Student: The target is the halobacterial output domain-containing protein from Haloferacales: MKTHTFDWKSGSEPSVAIVTAVADTVDKSPSLLPPLQQYIEVDSIDTLLLDSAENGRVIQLSFTYAKTDVTVTSDGYGVVEYGP

The starting antibody Fv, numbered sequentially along its heavy (HC) and light (LC) chains, is: VH: DVQLQESGPSLVKPSQTLSLTCSVTGDFDSRINWSWIRKFPGNRLEYMGYVAYVGITKYNPSLKSRISITRDTSKNQYYLDLNSVTTEDTATYYCANRNGDYWGQGTLVTVSA VL: DIVLTQSPATLSVTPGNSVSLSCRASQSVYSRLHWYQQKSHESPRLLIKYASTLESGIPSRFSGSGSGTDFTLSINSVETEDFGMYFCQQTRQSPRTFGGGTKLEIK

Predicted starting complex, target first:
Amino acid sequence: MKTHTFDWKSGSEPSVAIVTAVADTVDKSPSLLPPLQQYIEVDSIDTLLLDSAENGRVIQLSFTYAKTDVTVTSDGYGVVEYGP
Amino acid sequence: DVQLQESGPSLVKPSQTLSLTCSVTGDFDSRINWSWIRKFPGNRLEYMGYVAYVGITKYNPSLKSRISITRDTSKNQYYLDLNSVTTEDTATYYCANRNGDYWGQGTLVTVSA
Amino acid sequence: DIVLTQSPATLSVTPGNSVSLSCRASQSVYSRLHWYQQKSHESPRLLIKYASTLESGIPSRFSGSGSGTDFTLSINSVETEDFGMYFCQQTRQSPRTFGGGTKLEIK
């Protein structure tokens, strides 16, 4: 089990932060990962997280991507868990 | 201290592909996302789309299957391809970072027979 | 698409006076509304980000206010270098959209 925490508020969109964190966790170039946009609506995820962060709504999203478990919350916290 | 420069043809015939290059120089964070914006005659601005450093792309639905934005990180170059152009694609094209801090000088592209 | 309506289309002002430019969104953009200036033969220049945050290097006579659907760019004591076009931009939803612009010109 490998765990990597990250902050999705500090730069680019949440979706970009997610792919970056997953790439770091699995030790691969981002270009070698499955395209995130093939699995989820990246515009919808970005809008939801950014809106919730601004309006104070507390939300948590969890999903599987590139054989990792990703969890992100509206406060900017993210975690990637990889491995058995 | 980042500089962007658009380059490419100033005249394109209808139905052809408009291809532009954005060259980036200076001291910049390689994790920056780069976008293309165009300004039509009459001062209307349109955000065309962007490519993230991790390969995510987002395109304006109005341009849907006609647009492609790609990058060559080894050359610090970003590319716009717009297929099947018409005279309505005549505009000044800008590259810019996604946050809007840095813009190129713009390049006028005229689409005419 | 989120439509941004800027008013007035043209604003004539004598240097030294203050002005306010309006931008209204067709739906809430929270605070993800930004202001750009574009002078003749120049590229757009970011002035205000996130409704009210002044971009580094921009004179303090520029300020922004508003949230949701109604936004204002204010220029205190307009200077001759301030004449040109002003655009608002929303970044809440894709596609990002711009307003139609306000031309600030000398009276």
């Amino acid at each position: 089990m490998k765990t990597h925490t990250f902050d999705w508020k500090s730069g680019s969109e949440p979706s970009v932060a997610i792919v970056t964190a997953v790439a770091d966790t699995v030790d691969k170039s981002p270009s070698l990962l499955p395209p995130l946009q093939q699995y989820i609506e990246v515009d919808s995820i970005d809008t939801l997280l950014l809106d919730s962060a601004e309006n104070g709504r507390v939300i948590q999203l969890s999903f599987t991507y590139a054989k990792t478990d990703v969890t992100v919350t509206s406060d900017g916290y993210g975690v990637v868990e990889y491995g058995p | 201290d980042v500089q962007l420069q658009e380059s490419g043809p100033s005249l394109v015939k209808p139905s052809q592909t408009l291809s532009l290059t954005c060259s980036v120089t200076g001291d910049f964070d390689s994790r920056i996302n780069w976008s293309w914006i165009r300004k039509f005659p009459g001062n209307r601005l349109e955000y065309m789309g962007y490519v993230a450093y991790v390969g995510i792309t987002k395109y304006n639905p109005s341009l849907k299957s006609r647009i492609s934005i790609t990058r060559d990180t080894s050359k610090n170059q970003y590319y716009l391809d717009l297929n099947s152009v018409t005279t309505e694609d005549t505009a000044t094209y800008y590259c810019a970072n996604r946050n809007g801090d840095y813009w190129g000088q713009g390049t006028l592209v005229t689409v005419s027979a | 698409d989120i439509v941004l309506t800027q008013s007035p289309a043209t604003l004539s002002v004598t240097p030294g006076n203050s002005v306010s430019l309006s931008c209204r969104a067709s739906q809430s953009v929270y605070s993800r509304l930004h202001w750009y200036q574009q002078k003749s033969h120049e590229s757009p220049r970011l002035l205000i980000k996130y409704a009210s945050t002044l971009e580094s290097g921009i004179p303090s006579r520029f300020s922004g206010s508003g949230s949701g659907t109604d936004f204002t760019l204010s220029i205190n004591s307009v200077e001759t270098e301030d004449f040109g076009m002003y655009f608002c931009q929303q970044t809440r939803q894709s596609p990002r959209t711009f307003g139609g612009g306000t031309k600030l010109e000398i009276k």

Tutor: None of these binders has been made or tested; all structures and binding effects are predictions.

Student: LC Ser94, in CDR-L3, grazes target Asp43. Is Ser94Thr expected to enhance or reduce affinity?

Tutor: It is expected to enhance it, so this variant becomes the template, our running best. Threonine keeps the hydroxyl and adds a methyl, but still only grazes Asp43, leaving the gain unexplained.

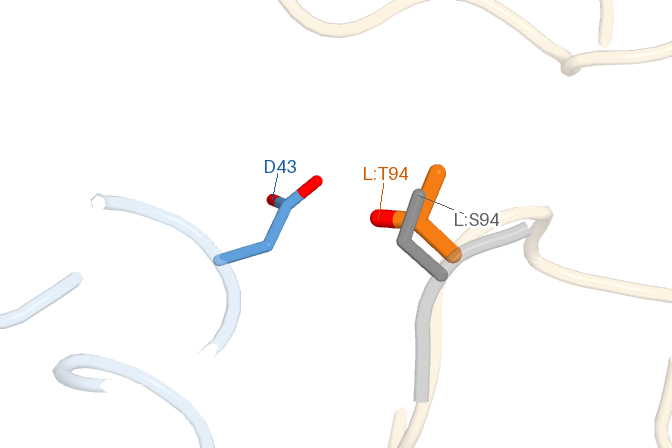
LC Ser94Thr beside target Asp43, with the old side chain gray, the new one orange and target residues blue. Each close-up shows one of several predicted models, with close polar atoms joined by dashes; a bond that most other predictions lack is treated as absent in the text.

Student: HC Asn99 brushes target Gly11, and LC Arg92 forms a salt bridge with target Asp51. Good or bad for binding: HC Asn99Thr + LC Arg92His?

Tutor: Very bad, as predicted: no reliable binding pose emerges. Histidine is shorter and mostly neutral, so it may lose the bridge, though either substitution could be responsible.

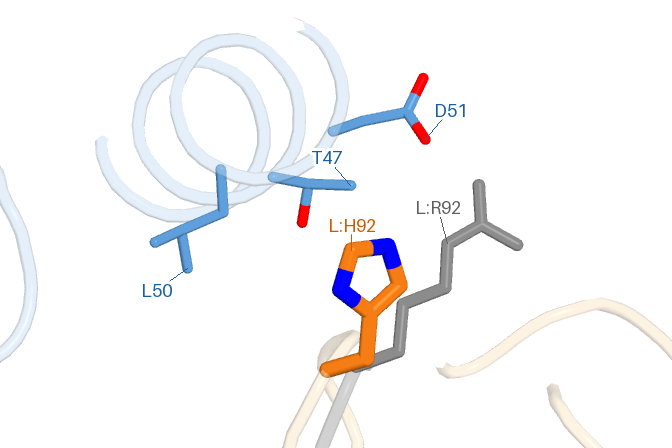
LC Arg92His with target Thr47, Leu50 and Asp51.

Student: HC Arg31 lightly touches target Thr20 and Asp24. LC Arg32 rests against target Leu50 and Asp51, forming salt bridges with Asp51 and Glu54. Does HC Arg31Pro + LC Arg32Pro improve predicted binding?

Tutor: No, it is a large regression, with no dependable pose. Proline removes both charges and may distort either loop.

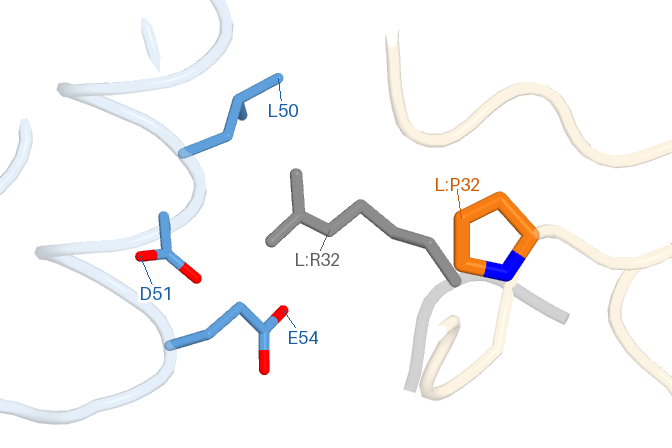
LC Arg32Pro with target Leu50, Asp51 and Glu54.

Student: HC Ala52 just reaches target Val16. Does HC Ala52Ile + LC Arg32Lys, again replacing that bridging arginine, weaken predicted binding?

Tutor: Yes, severely, and the pose is uncertain. Lysine keeps the charge but lacks arginine's broad guanidinium group, which can engage two carboxylates. Isoleucine might also crowd CDR-H2.

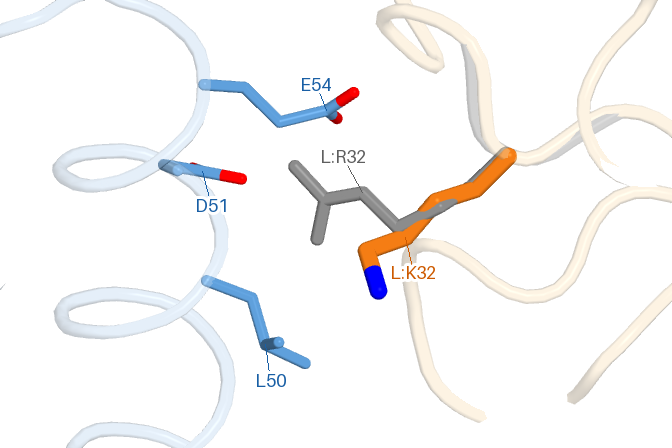
LC Arg32Lys, laid onto the earlier design's pose, with target Leu50, Asp51 and Glu54.

Student: LC Arg96 skims target Glu13. True or false: LC Arg32Phe + LC Arg96Lys would boost predicted affinity.

Tutor: False; it falls sharply, with no convincing pose. Phenylalanine could lie against target Leu50 but cannot pair with the acids. The effect of Arg96Lys is not separable.

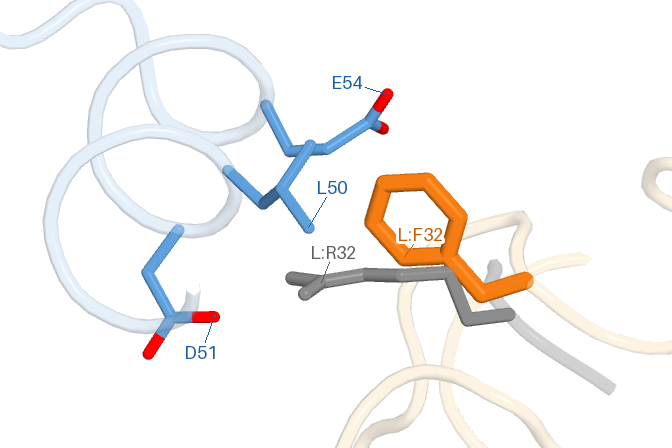
LC Arg32Phe with target Leu50, Asp51 and Glu54.

Student: Next to HC Ala52, Tyr53 sits against target Val16 and hydrogen-bonds to Thr20. Is HC Ala52Val + HC Tyr53Arg expected to enhance or reduce affinity?

Tutor: It is expected to reduce it greatly, leaving the pose unresolved. Trading an aromatic ring for a charge beside Val16 may be unfavorable, as may enlarging Ala52.

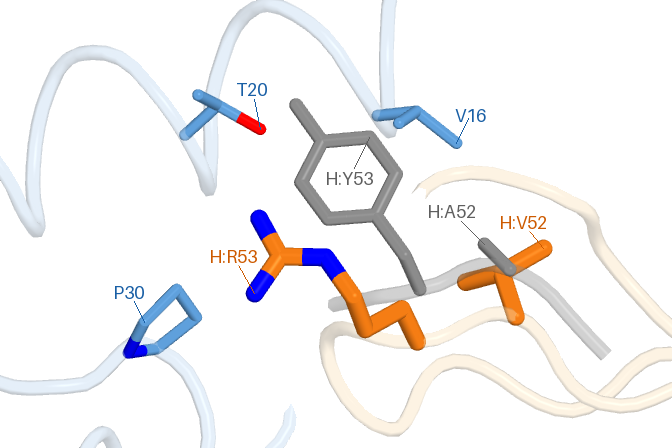
HC Ala52Val + HC Tyr53Arg with target Val16, Thr20 and Pro30.

Student: Good or bad for binding: HC Arg31Glu + HC Ala52Leu, at those light contacts with target Thr20, Asp24 and Val16?

Tutor: Very bad in the prediction, with no reliable pose. Glutamate may repel Asp24. Every larger residue at HC 52 has fared poorly, suggesting limited room, but always alongside another substitution.

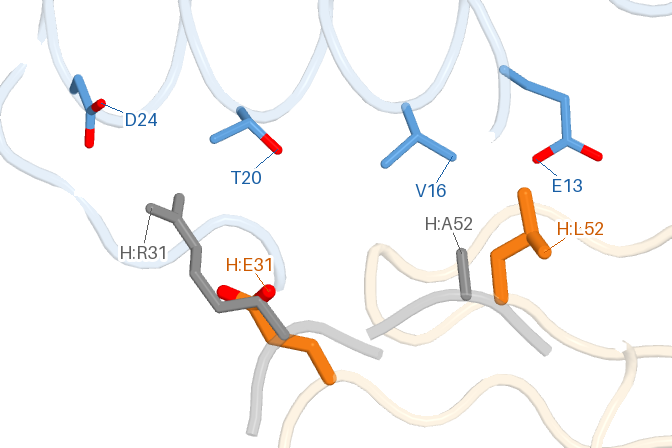
HC Arg31Glu + HC Ala52Leu with target Glu13, Val16, Thr20 and Asp24.

Student: HC Val54 nestles against target Val16, Val19 and Pro30, while LC Tyr30 lies along target Asp51 and Glu54. Does HC Val54Ala + LC Tyr30Phe improve predicted binding?

Tutor: No, it is a major regression, and the binder cannot be placed confidently. Alanine would cover less of that hydrophobic patch, and phenylalanine lacks a hydroxyl for the polar surroundings. Either could matter.

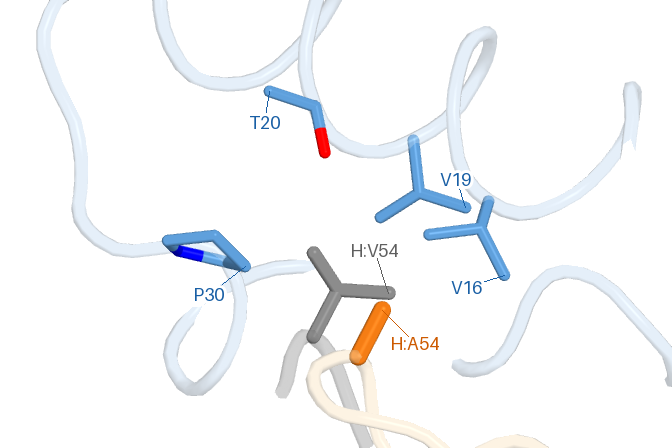
HC Val54Ala with target Val16, Val19, Thr20 and Pro30.

Student: Both LC Tyr30 and LC Arg92 contact target Asp51. Does LC Tyr30Pro + LC Arg92Lys weaken predicted binding?

Tutor: Yes, greatly; no trustworthy pose remains. Proline removes the aromatic surface, and lysine may not reproduce arginine's bridge geometry. The template is still the Ser94Thr variant.

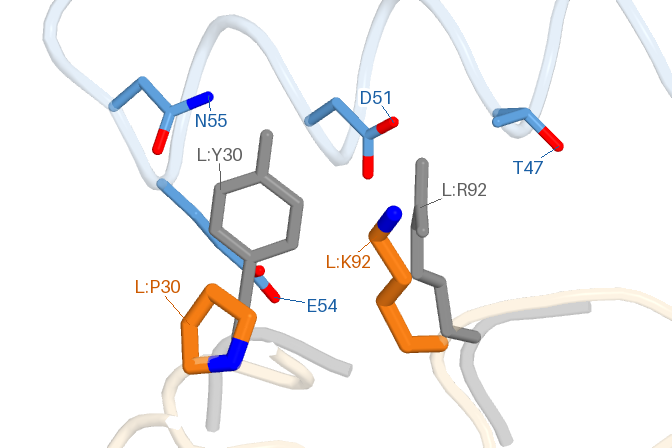
LC Tyr30Pro + LC Arg92Lys with target Thr47, Asp51, Glu54 and Asn55.

Student: In CDR-H2, Tyr50 leans on target Glu13 and hydrogen-bonds to it, while Thr57 makes no lasting contact. True or false: HC Tyr50Asp + HC Thr57Tyr would boost predicted affinity.

Tutor: True, it goes up, and both enter the template. Asp50 has no stable target contact, and Tyr57 only brushes target Gln37. These contacts do not explain the gain, especially with a hydrogen bond lost.

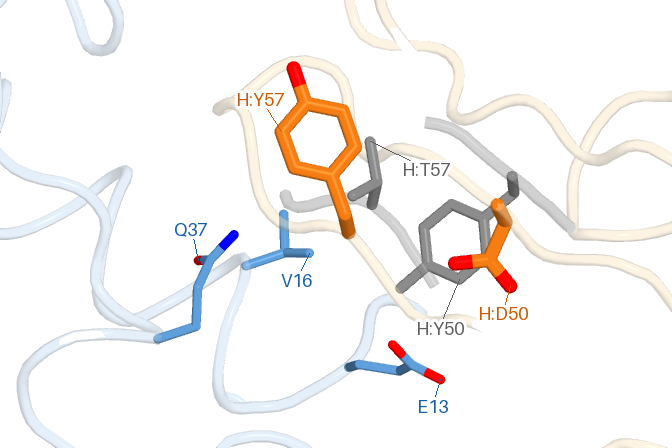
HC Tyr50Asp + HC Thr57Tyr with target Glu13, Val16 and Gln37.

Student: LC Ser31 hydrogen-bonds to target Glu54 through both backbone and side chain. Is Ser31Thr expected to enhance or reduce affinity?

Tutor: It is expected to do neither, so serine stays. Threonine retains both bonds, and its methyl apparently adds little.

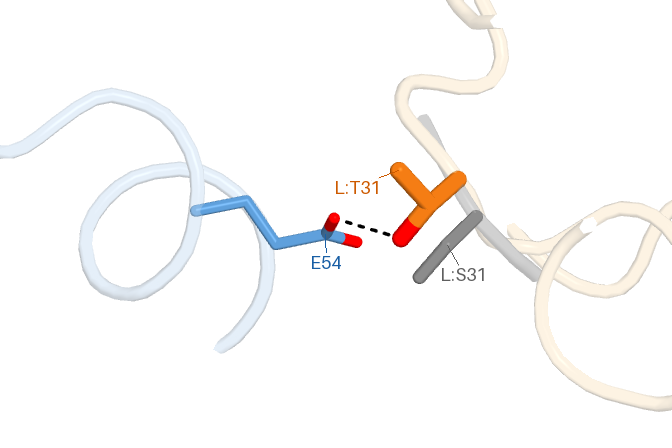
LC Ser31Thr with target Glu54.

Student: Neither HC Phe28 nor HC Asp50 consistently touches the target. Good or bad for binding: HC Phe28Ser + HC Asp50Tyr?

Tutor: Bad, according to the prediction. Tyr50 regains its hydrogen bond to target Glu13, and HC Tyr57 gains a backbone bond to target Gln37, but LC Thr94 loses packing against target Asp43. Ser28 makes no steady contact, though removing phenylalanine might disturb its loop.

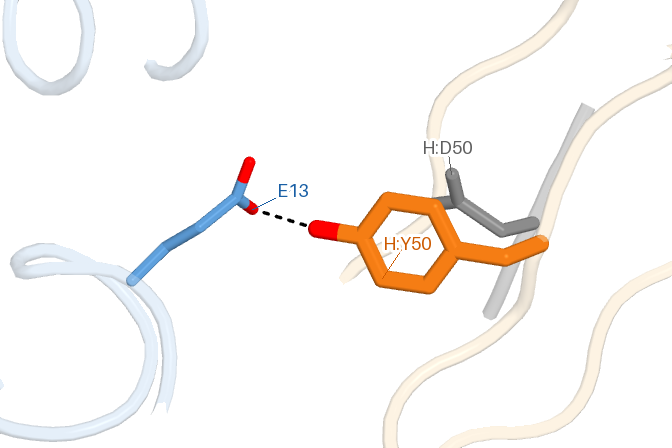
HC Asp50Tyr with target Glu13.

Student: LC Arg32 still touches target Leu50 and bridges Asp51 and Glu54. Does Arg32Ile alone improve predicted binding?

Tutor: No, it is a large regression, without a credible pose. This isolates the position: together with the proline, lysine and phenylalanine variants, it suggests that arginine's charge and reach are needed.

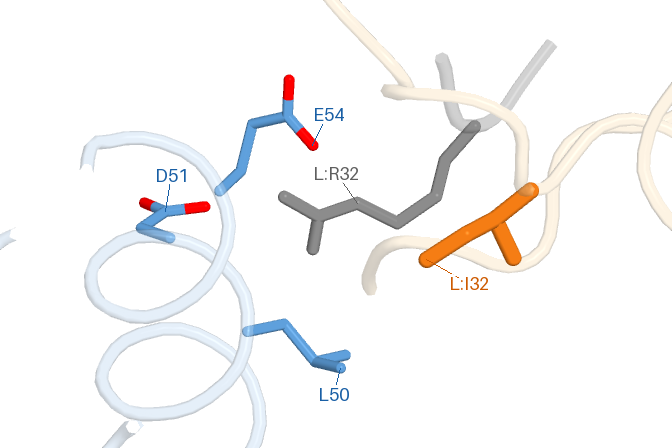
LC Arg32Ile with target Leu50, Asp51 and Glu54.

Student: LC Thr91, like HC Asp50, has no persistent target contact. Does HC Asp50Tyr + LC Thr91Ser weaken predicted binding?

Tutor: Yes, it does, although the bonds to target Glu13 and Gln37 appear again and Ser91 stays out of steady contact. Both variants restoring Tyr50 do worse, which suggests aspartate is preferred, though neither isolates it and the contacts offer no reason.

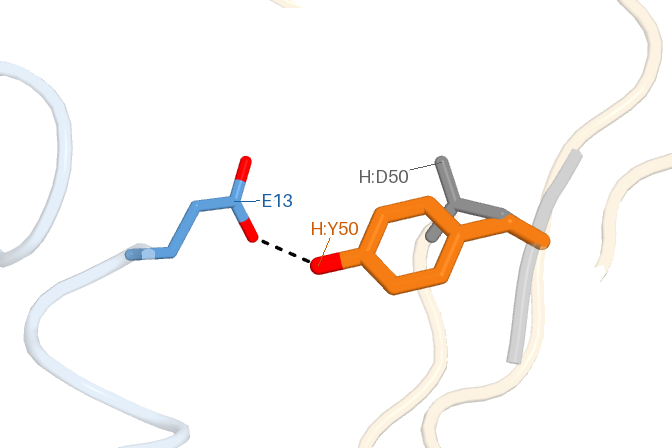
HC Asp50Tyr with target Glu13.

Student: HC Asn33 grazes target Ser12, and HC Tyr57 grazes target Gln37. True or false: HC Asn33Ser + HC Tyr57Leu would boost predicted affinity.

Tutor: True, it rises, and both are kept. Ser33 lightly touches target Glu13 and Val16, Leu57 still brushes Gln37, and HC Ile56 gains packing against target Leu36. The smaller side chains may let CDR-H2 settle closer, but neither earns the credit alone.

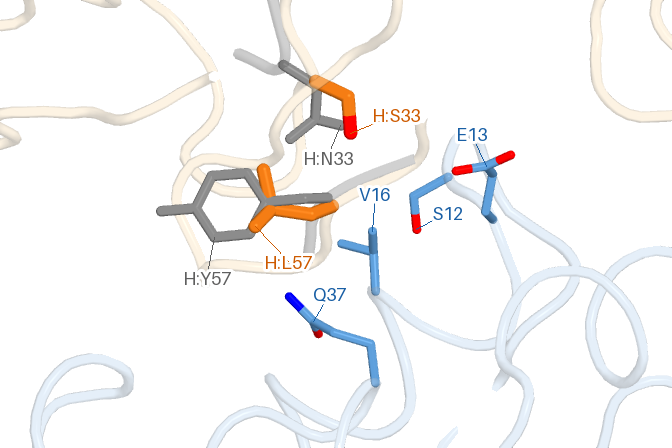
HC Asn33Ser + HC Tyr57Leu with target Ser12, Glu13, Val16 and Gln37.

Student: Which design is best overall?

Tutor: That variant, carrying HC Asn33Ser + HC Tyr50Asp + HC Thr57Leu + LC Ser94Thr. Its interface is confidently modelled, and its predicted binding is far better than at the start: VH: DVQLQESGPSLVKPSQTLSLTCSVTGDFDSRISWSWIRKFPGNRLEYMGDVAYVGILKYNPSLKSRISITRDTSKNQYYLDLNSVTTEDTATYYCANRNGDYWGQGTLVTVSA VL: DIVLTQSPATLSVTPGNSVSLSCRASQSVYSRLHWYQQKSHESPRLLIKYASTLESGIPSRFSGSGSGTDFTLSINSVETEDFGMYFCQQTRQTPRTFGGGTKLEIK

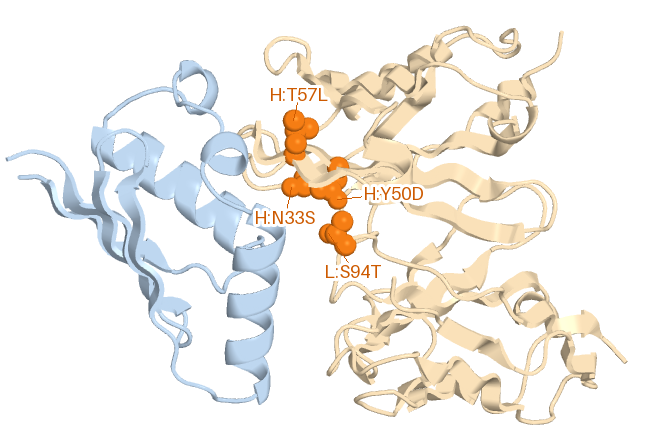
The final complex, with the target pale blue, the binder pale orange and side chains differing from the start as orange spheres.

Student: What does this target want from a binder?

Tutor: The predictions favor positive charges facing its acids: LC Arg32 at target Asp51 and Glu54, LC Arg92 at Asp51, HC Arg98 at Glu13, and HC Lys58 among Glu13, Asp43 and Asp46. They also favor hydrophobic side chains, HC Val54 and Ile56, over target Val16 and Val19, extending to Pro30, Leu36 and Val42. Hydroxyl-bearing residues complete the interface: LC Tyr30 at target Asn55, serine or threonine at LC 31 for Glu54, and LC Thr94 at Asp43. HC Asp50 appears acceptable despite the like charge of target Glu13 nearby.

Above all, avoid replacing LC Arg32. On weaker evidence from paired substitutions, avoid enlarging HC Ala52, shrinking HC Val54, restoring HC Tyr50, or replacing HC Arg31, HC Tyr53, LC Tyr30 or LC Arg92. The predicted gains come from adjusting positions around the main charged and hydrophobic contacts while keeping those intact.